Antibody replacements at the surface of S100-A14-like protein

The target is protein S100-A14-like from Mormyridae, possibly one domain of it: MAEKVSDLEKAINTLVTEFHKAGGENSKGLNTDQFKNLLSAQLPTLAKSSGGEQGLSTMLQTMGVKDGEEISFSSFWKLIQTQASNLFDQMSPKTTKCTCVVF

The starting antibody Fv, numbered sequentially along each chain, is: VH: QVKLVESGGGVVQPGRSLRLSCEASGFTSKKGSTHWVRQAPGKGLEWVAVIWLSLGLIYYADSVKGRFTISRDNSKNTVFMQMDSLRAEDTAVYYCHREVYINNKLYDYWGQGTLVTVSS VL: DIQMTQSPSTLSASVGDRVTITCRASQFIFDEVAWYQQKPGKAPKLLIYKASNLASGVPSRFSGSGSETHFTLTISSLQPDDVATYYCQEDYKSPYTFGQGTKVEIK

Structure prediction before any mutation:
């Protein structure tokens, strides 16, 4: 029986567990196909806006992932941090742009 | 033994073209990235371009974009850089630099460099 | 483009001294910095990648640290073999910009 956890604790746990699930038996990270599957399943809005070769290229660069390098959790976290920062900026009361953040 | 060899350097007039080759030997993997890095005489390093060998992604420095084109022949493990519309400021030693991940560690390999001189 | 500014341009120290070279990025680049050593007439050699990972075959007296926009390369005890020019490079977004270099000399 799991103990009750806060919403933020649940969110962190979900990020970690979904990353691990996407990697299957590989404890070190994701290959590109596993990453694409994770996006489609868990971040579908981001997957739609990042589809195609250019969108994948942009996400790999954001994560600092090079050719032949597995996508580590720390690399994945760079993508999450960028998305969270963008969302924070778009929710700012000081913004004069009518921009809706879509993941 | 792993080795990178650049070739194709030489002396040319402005506006002319050269093609550089980076031939890799002793590599069994066609994965990783190959960069071109140049160094003008007495100056620092300047990154020029890269190809990601398994994903096919290619990026260029703004100073060469539209003039230089990377291509490859994976059957010979060779990366090429076609340099068109050469300018005096392209004068440099050009290195090929290959990065390879093995067991999640990064290994880097450099050729000896090939000199390109563009004289007006 | 991301600008990488190294300091100092030239550094003179004694054998055994602790040497620190700094590199500042014009933008936030997480840990996406590499450090290279270049001796006269030779190709560069990778020392550090992703800010703090020691490359294979590099002596343990070399270390890297930093994140975001401020990065350091440290040589804990300078040796004669360490006389070279050192470059940082961001490899976060193309173009992957080098710093201008730091020449290290023995007094």
């Amino acid at each position: 029986m799991a103990e009750k956890v806060s919403d933020l604790e649940k969110a962190i746990n979900t990020l970690v567990t979904e990353f691990h699930k996407a990697g299957g038996e590989n404890s070190k990270g994701l290959n590109t196909d596993q990453f694409k599957n994770l996006l489609s399943a868990q971040l579908p809005t981001l997957a739609k806006s990042s589809g195609g070769e250019q969108g994948l290229s942009t996400m790999l660069q954001t994560m600092g992932v090079k050719d032949g390098e597995e996508i580590s959790f720390s690399s994945f976290w760079k993508l999450i941090q960028t998305q969270a920062s963008n969302l924070f900026d778009q929710m700012s009361p000081k913004t004069t742009k009518c921009t809706c953040v879509v993941f | 033994q792993v080795k990178l060899v650049e070739s194709g350097g030489g002396v040319v007039q402005p506006g002319r073209s050269l093609r550089l080759s980076c031939e890799a030997s002793g590599f069994t993997s066609k994965k990783g990235s190959t960069h071109w890095v140049r160094q003008a005489p007495g100056k620092g390093l300047e990154w020029v371009a890269v190809i990601w060998l398994s994903l096919g992604l290619i990026y260029y420095a703004d100073s060469v974009k539209g003039r230089f084109t990377i291509s490859r022949d994976n059957s010979k493990n060779t990366v090429f850089m076609q340099m068109d519309s050469l300018r005096a400021e392209d004068t440099a030693v050009y290195y090929c630099h290959r990065e390879v991940y093995i067991n999640n560690k990064l290994y880097d390999y450099w050729g000896q460099g090939t000199l390109v001189t563009v004289s007006s | 483009d991301i600008q990488m500014t190294q300091s100092p341009s030239t550094l003179s120290a004694s054998v055994g001294d602790r040497v620190t070279i700094t590199c500042r990025a014009s933008q936030f680049i997480f840990d996406e910095v590499a450090w290279y050593q270049q001796k006269p007439g030779k190709a560069p050699k990778l020392l550090i990648y992703k800010a703090s990972n020691l490359a294979s075959g590099v002596p343990s007296r070399f270390s890297g640290s930093g994140s975001e926009t401020h990065f350091t390369l440290t040589i804990s005890s300078l040796q004669p073999d360490d006389v070279a020019t050192y470059y940082c490079q961001e490899d976060y977004k193309s173009p992957y910009t080098f710093g201008q270099g730091t020449k290290v000399e023995i007094k």

All structures and binding effects described here are predicted by computation, and none has been measured in a laboratory.

Step 1 makes the replacements VL K93N/S94G, and the result is a poorer predicted binder than the starting design, which remains the parent. Both original residues lie in CDR-L3 and only graze target Q61. The variant cannot be placed reliably on the target, and such light contacts do not explain the loss, although glycine may loosen the loop.

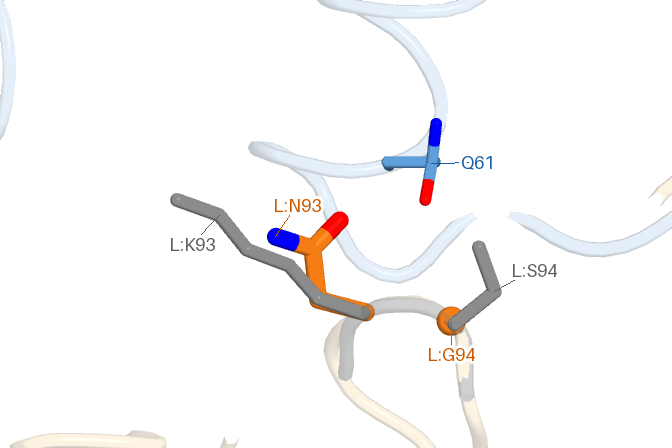
VL K93N/S94G is laid onto the parent's pose near target Q61, with old side chains gray, new ones orange and target residues blue. Dashes in these pictures mark polar contacts in a single prediction; a bond that most other predictions lack is treated as absent in the text.

Step 2, VH Y101K with VL D91S, is predicted to diminish binding. In the parent, VH Y101 of CDR-H3 rests against target K66 and E69, while VL D91 packs against K66 and hydrogen bonds to it through the backbone. No dependable pose emerges. Adding a positive charge and removing a negative one beside a target lysine is plausibly unfavorable.

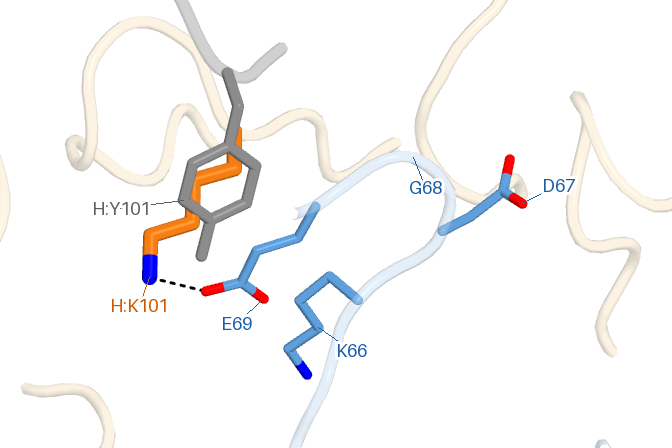
VH Y101K is shown with target K66, D67, G68 and E69.

In step 3, VL F30E/S94T is predicted to be damaging. VL F30, in CDR-L1, lies against the helical target residues K78 and Q81. Glutamate could in principle pair with the lysine, but it gives up the broad face of the ring, while threonine adds a branch near target Q61. The variant's placement is too uncertain to separate these effects.

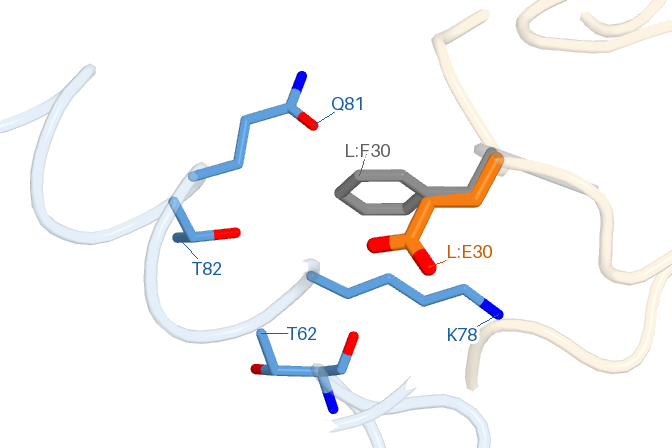
VL F30E is laid onto the parent's pose beside target T62, K78, Q81 and T82.

Step 4 combines VH Y59T with VL F30W and gives a poorer predicted binder. VH Y59 reaches from CDR-H2 to hydrogen bond with target S57 and pack against Q61. Threonine keeps a hydroxyl but probably lacks the reach, and tryptophan may be too bulky beside target K78 and Q81. Without a reliable pose, both ideas remain inferences.

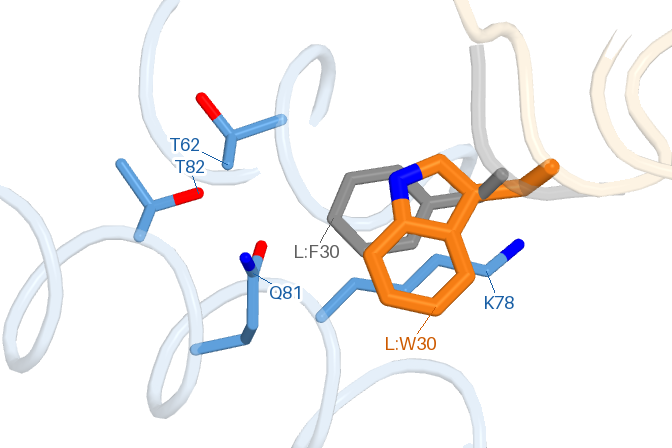
VL F30W is shown with target T62, K78, Q81 and T82.

Predicted binding falls in step 5, which pairs VH N104L with VL Y96G. VH N104 hydrogen bonds to target E70, something a leucine side chain cannot do. VL Y96 hardly meets target Q61, but removing its ring could leave CDR-L3 less well supported. The variant's own contacts are unresolved.

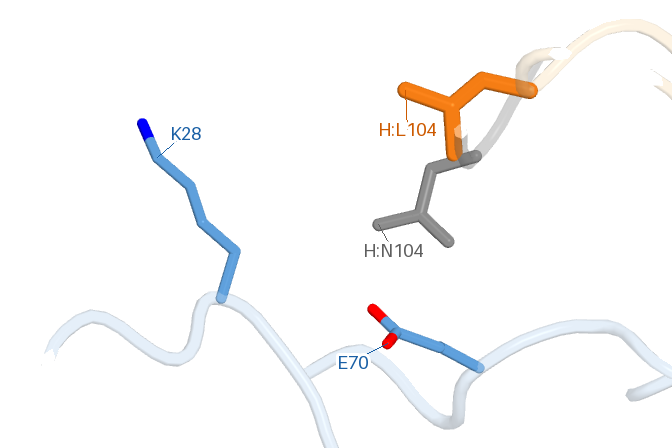
VH N104L is shown with target K28 and E70.

Step 6, VH L55V with VL D91N, is predicted to diminish binding and yields no trustworthy pose. VH L55 only brushes target L60 and D67, so shortening it has little direct contact to lose. Asparagine keeps the shape of VL D91 but drops its charge. As in step 2, losing an acid beside target K66 is a possible cause.

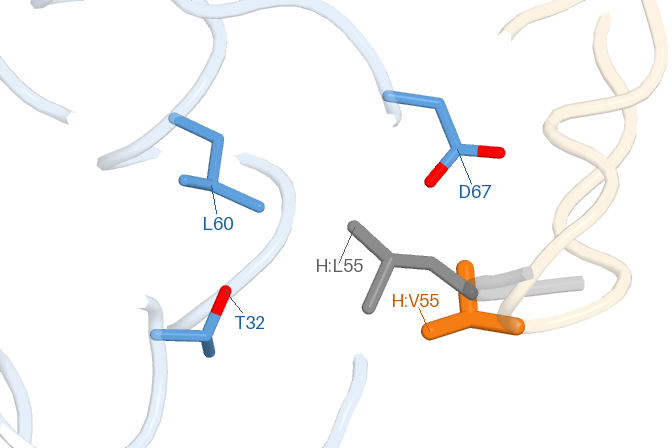
VH L55V is laid onto the parent's pose near target T32, L60 and D67.

The step 7 replacements, VH W52D/Y59S, are predicted to be damaging. VH W52 spans target L60, K66 and D67, where a helix gives way to a loop. Aspartate offers far less surface and would bring a negative charge toward D67, while serine probably cannot reach target S57 as VH Y59 does. No clear binding arrangement is found.

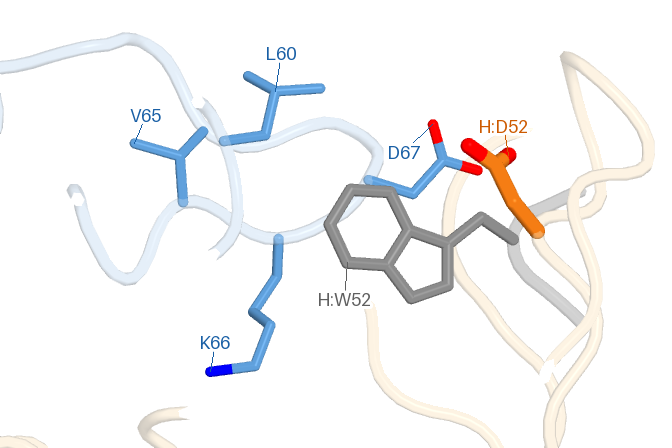
VH W52D is laid onto the parent's pose among target L60, V65, K66 and D67.

Step 8 introduces VL E32F/S94K, a poorer predicted binder. VL E32 lies against target G64 and forms a salt bridge with K78. Phenylalanine cannot keep that bridge, and the new lysine adds positive charge near target Q61. The pose is uncertain, but the missing acid is a reasonable suspect.

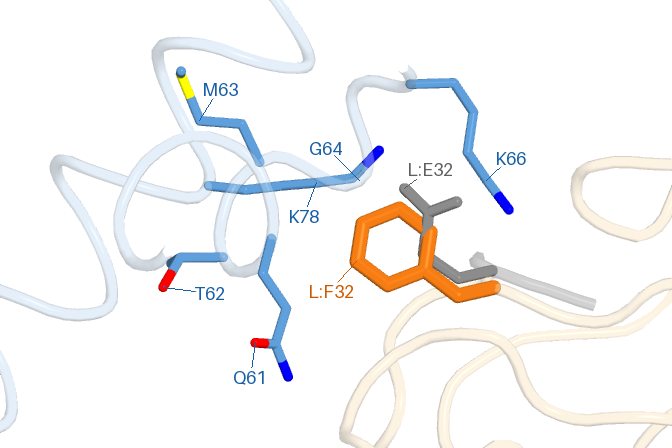
VL E32F is shown with target Q61, T62, M63, G64, K66 and K78.

Step 9 joins VH N104L to VL E32D and is predicted to diminish binding. Aspartate preserves the charge facing target K78, with a shorter reach. Leucine again removes the side chain that bonds to target E70. The variant has no reliable placement, and although its shared replacement with step 5 casts suspicion on VH N104L, neither step isolates it. The starting design is still the parent.

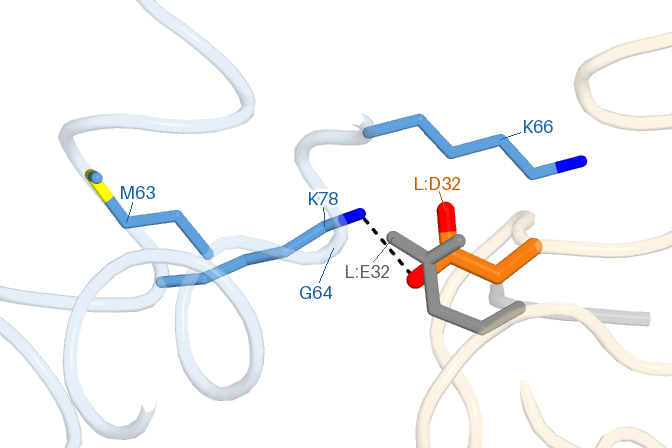
VL E32D is shown with target M63, G64, K66 and K78.

Step 10, VH S33H with VL K93R, is predicted to boost binding. VH S33 in CDR-H1 has no steady target contact, whereas histidine packs against target K66 and D67 and hydrogen bonds to the D67 backbone. VL K93 merely grazes target Q61, whereas arginine lies along it and hydrogen bonds to T62. Both larger polar side chains appear to bridge gaps, so the credit cannot be divided. Elsewhere, VL E32 gains a hydrogen bond to the target G64 backbone, VL Y96 gains one to Q61, and VL K50 no longer sits close to the like-charged target K78. This variant becomes the parent.

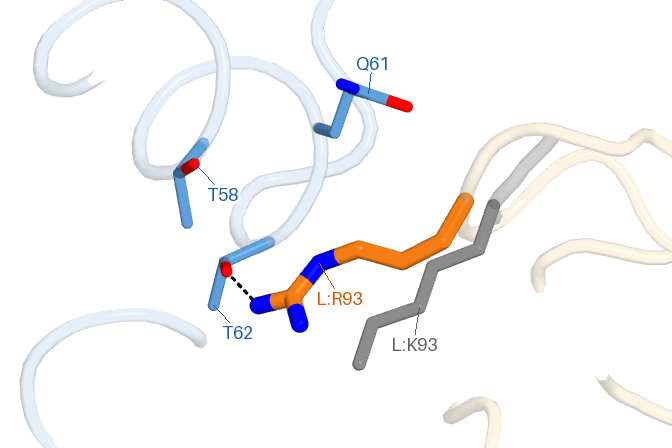
VL K93R is shown with target T58, Q61 and T62.

In step 11, VH K31A with VL Y96F is predicted to be advantageous. The lysine at VH 31 rests on target G68, and the alanine rests on D67 instead. At VL 96, phenylalanine gives up the hydrogen bond to target Q61 but packs against it. VH L57 gains contact with target E53, VH Y59 packs against S57, and VH E99 forms a salt bridge with K66. The benefit may therefore come from a resettling of the wider interface. Both replacements are carried forward.

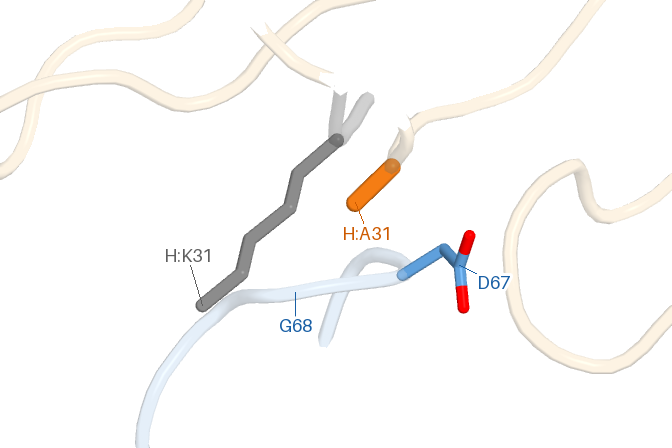
VH K31A is shown with target D67 and G68.

Step 12, VL F30Y/E32D, is a much poorer predicted binder. In the parent, VL F30 covers target K78 and Q81, while VL E32 bridges to K78 and both touches and hydrogen bonds to G64. Adding a hydroxyl to one and shortening the other may disturb their shared hold on K78. With no credible pose, however, the size of the loss is unexplained.

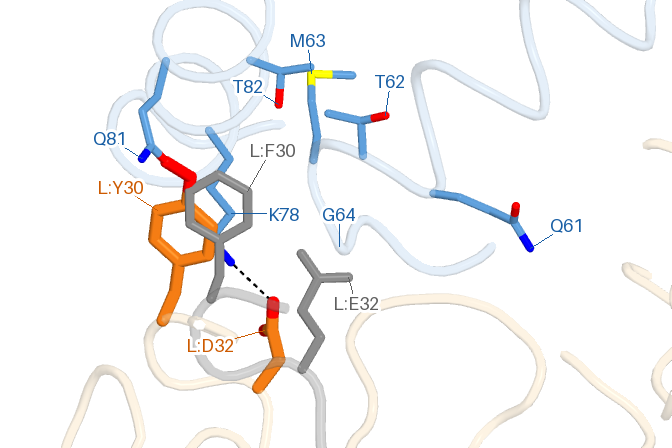
VL F30Y/E32D is shown with target Q61, T62, M63, G64, K78, Q81 and T82.

Step 13 pairs VH G32S with VL Y92V and is predicted to diminish binding sharply. VH G32 makes a backbone hydrogen bond to target D67, and VL Y92 packs against T62. Glycine permits backbone shapes that other residues resist, so serine may distort CDR-H1, and valine offers less reach than tyrosine. The variant's position on the target is unresolved.

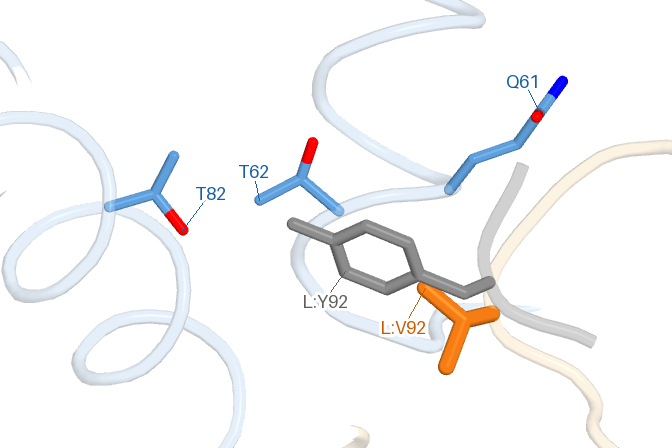
VL Y92V is shown with target Q61, T62 and T82.

In step 14, VH A31R/G32H is predicted to be severely damaging. Both original residues meet target D67, alanine by packing and glycine through its backbone. Arginine might seem suited to this acidic loop, yet no reliable pose results. Together with step 13, this suggests that VH 32 has little tolerance for a side chain, though neither step changes it alone.

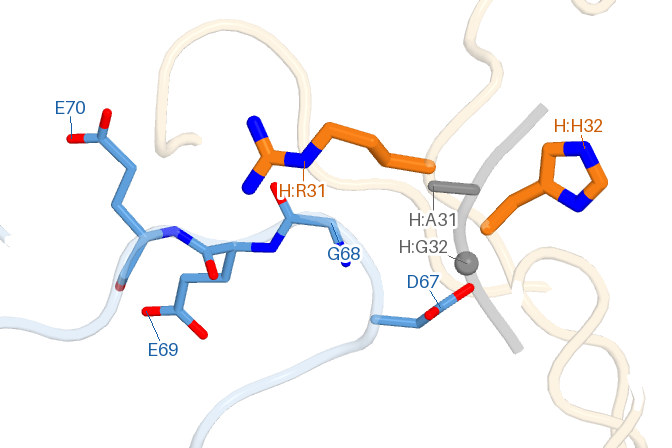
VH A31R/G32H is laid onto the parent's pose beside target D67, G68, E69 and E70.

Step 15, VH L57V with VL E32D, gives a better predicted binder. Valine keeps the leucine's contacts with target E53 and S57 and adds Q54. Aspartate keeps the salt bridge to target K78 but lets go of G64. VH L55 now packs against target E53 and S57, and VH Y59 gains a hydrogen bond to Q61 while losing its packing on S57. VL Y92 and VL F96 lose their packing on target T62 and Q61, respectively. The shorter valine may let CDR-H2 settle against the helix. Since VL E32D also appears in the poorer variants of steps 9 and 12, its value seems to depend on the accompanying changes. This variant becomes the parent.

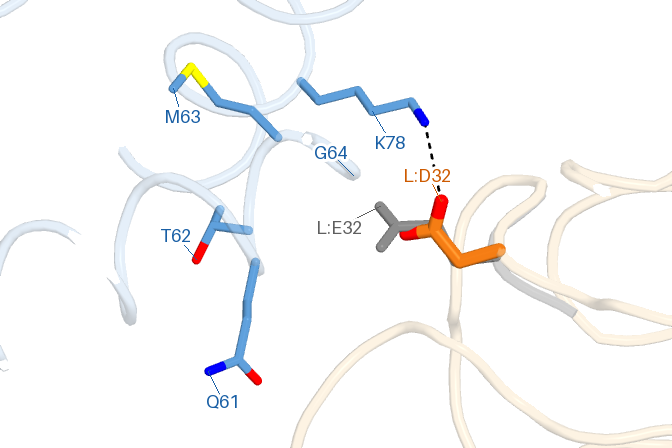
VL E32D is shown with target Q61, T62, M63, G64 and K78.

Step 16, VH A31K/Y101F, is predicted to be tolerated, with binding about unchanged. Lysine keeps the alanine's contact with target D67 and adds G68. Phenylalanine loses the hydrogen bond to target E69 but packs against both E69 and K66, and VH Y59 gains packing on Q61. The added packing may offset the lost bond. The parent is retained.

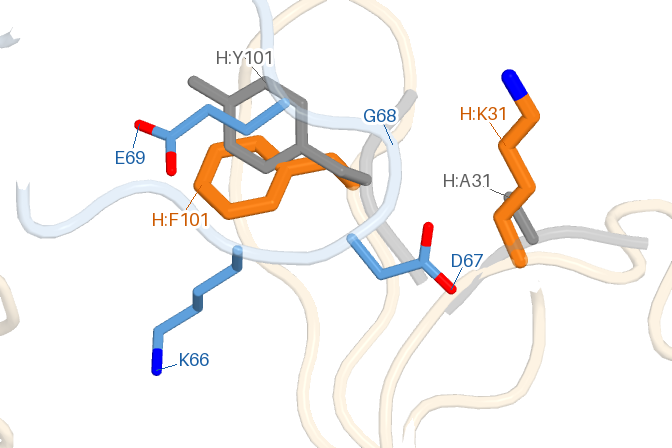
VH A31K/Y101F is shown with target K66, D67, G68 and E69.

Step 17, VL F30Y/S94A, is predicted to diminish binding. Tyrosine stays against target K78 but loses the phenylalanine's contact with Q81. Alanine preserves the backbone hydrogen bond from VL 94 to target Q61, and VL Y92 regains contact with T62. The lost Q81 packing is the most visible cost, although removal of the serine hydroxyl may also matter. The parent stands.

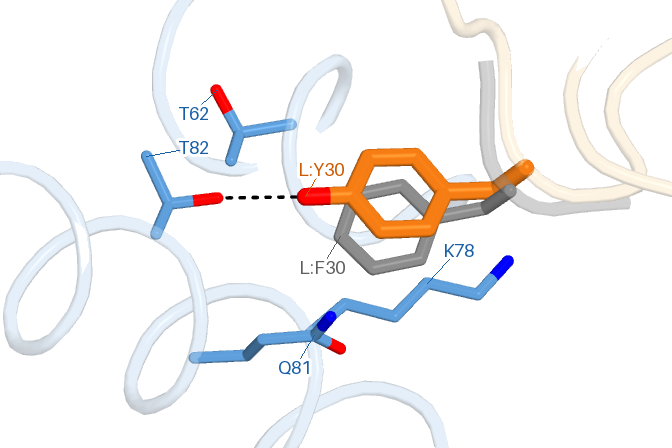
VL F30Y is shown with target T62, K78, Q81 and T82.

The best design is that of step 15, carrying VH K31A/S33H/L57V and VL E32D/K93R/Y96F. It is a far better predicted binder than the start, with moderate confidence in its modelled interface.

Its sequence is: VH: QVKLVESGGGVVQPGRSLRLSCEASGFTSKAGHTHWVRQAPGKGLEWVAVIWLSLGVIYYADSVKGRFTISRDNSKNTVFMQMDSLRAEDTAVYYCHREVYINNKLYDYWGQGTLVTVSS VL: DIQMTQSPSTLSASVGDRVTITCRASQFIFDDVAWYQQKPGKAPKLLIYKASNLASGVPSRFSGSGSETHFTLTISSLQPDDVATYYCQEDYRSPFTFGQGTKVEIK

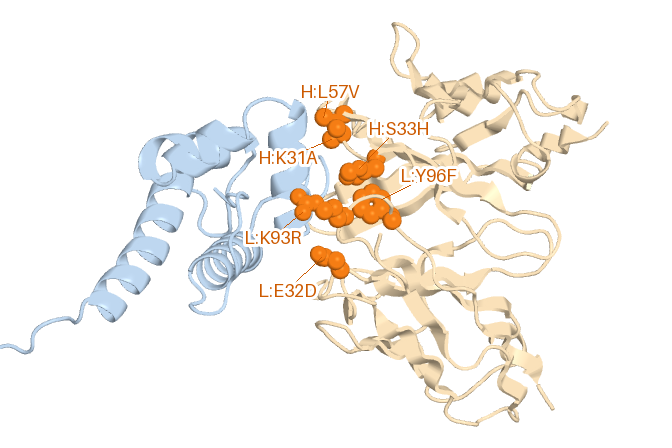
The whole final complex is shown with the target pale blue, the binder pale orange and the side chains that differ from the start as orange spheres.

The predictions favor a binder that surrounds the target loop from G64 to E70. Target D67 takes hydrogen bonds from VH G32, H33, L53 and S54, many involving backbone atoms, which suits glycine at VH 32 and histidine at VH 33. Target K66 is met by the acids VH E99 and VL D91, with packing from VH H33 and L106. Target E69 pairs with VL K50 and an aromatic ring at VH 101.

On the target helix from E53 to T62, the predictions favor the broad ring of VH W52, aliphatic side chains at VH 55 and 57, and the long hydrogen bonding reach of VH Y59. Around target K78 and Q81, they favor phenylalanine at VL 30 beside acids at VL 31 and 32.

They disfavor removing the acids that face the target lysines, shrinking VH W52 or Y59, adding a side chain at VH 32, placing leucine at VH 104, and replacing VL F30 or S94. Because every step changes two residues, each of these preferences is an inference from paired replacements.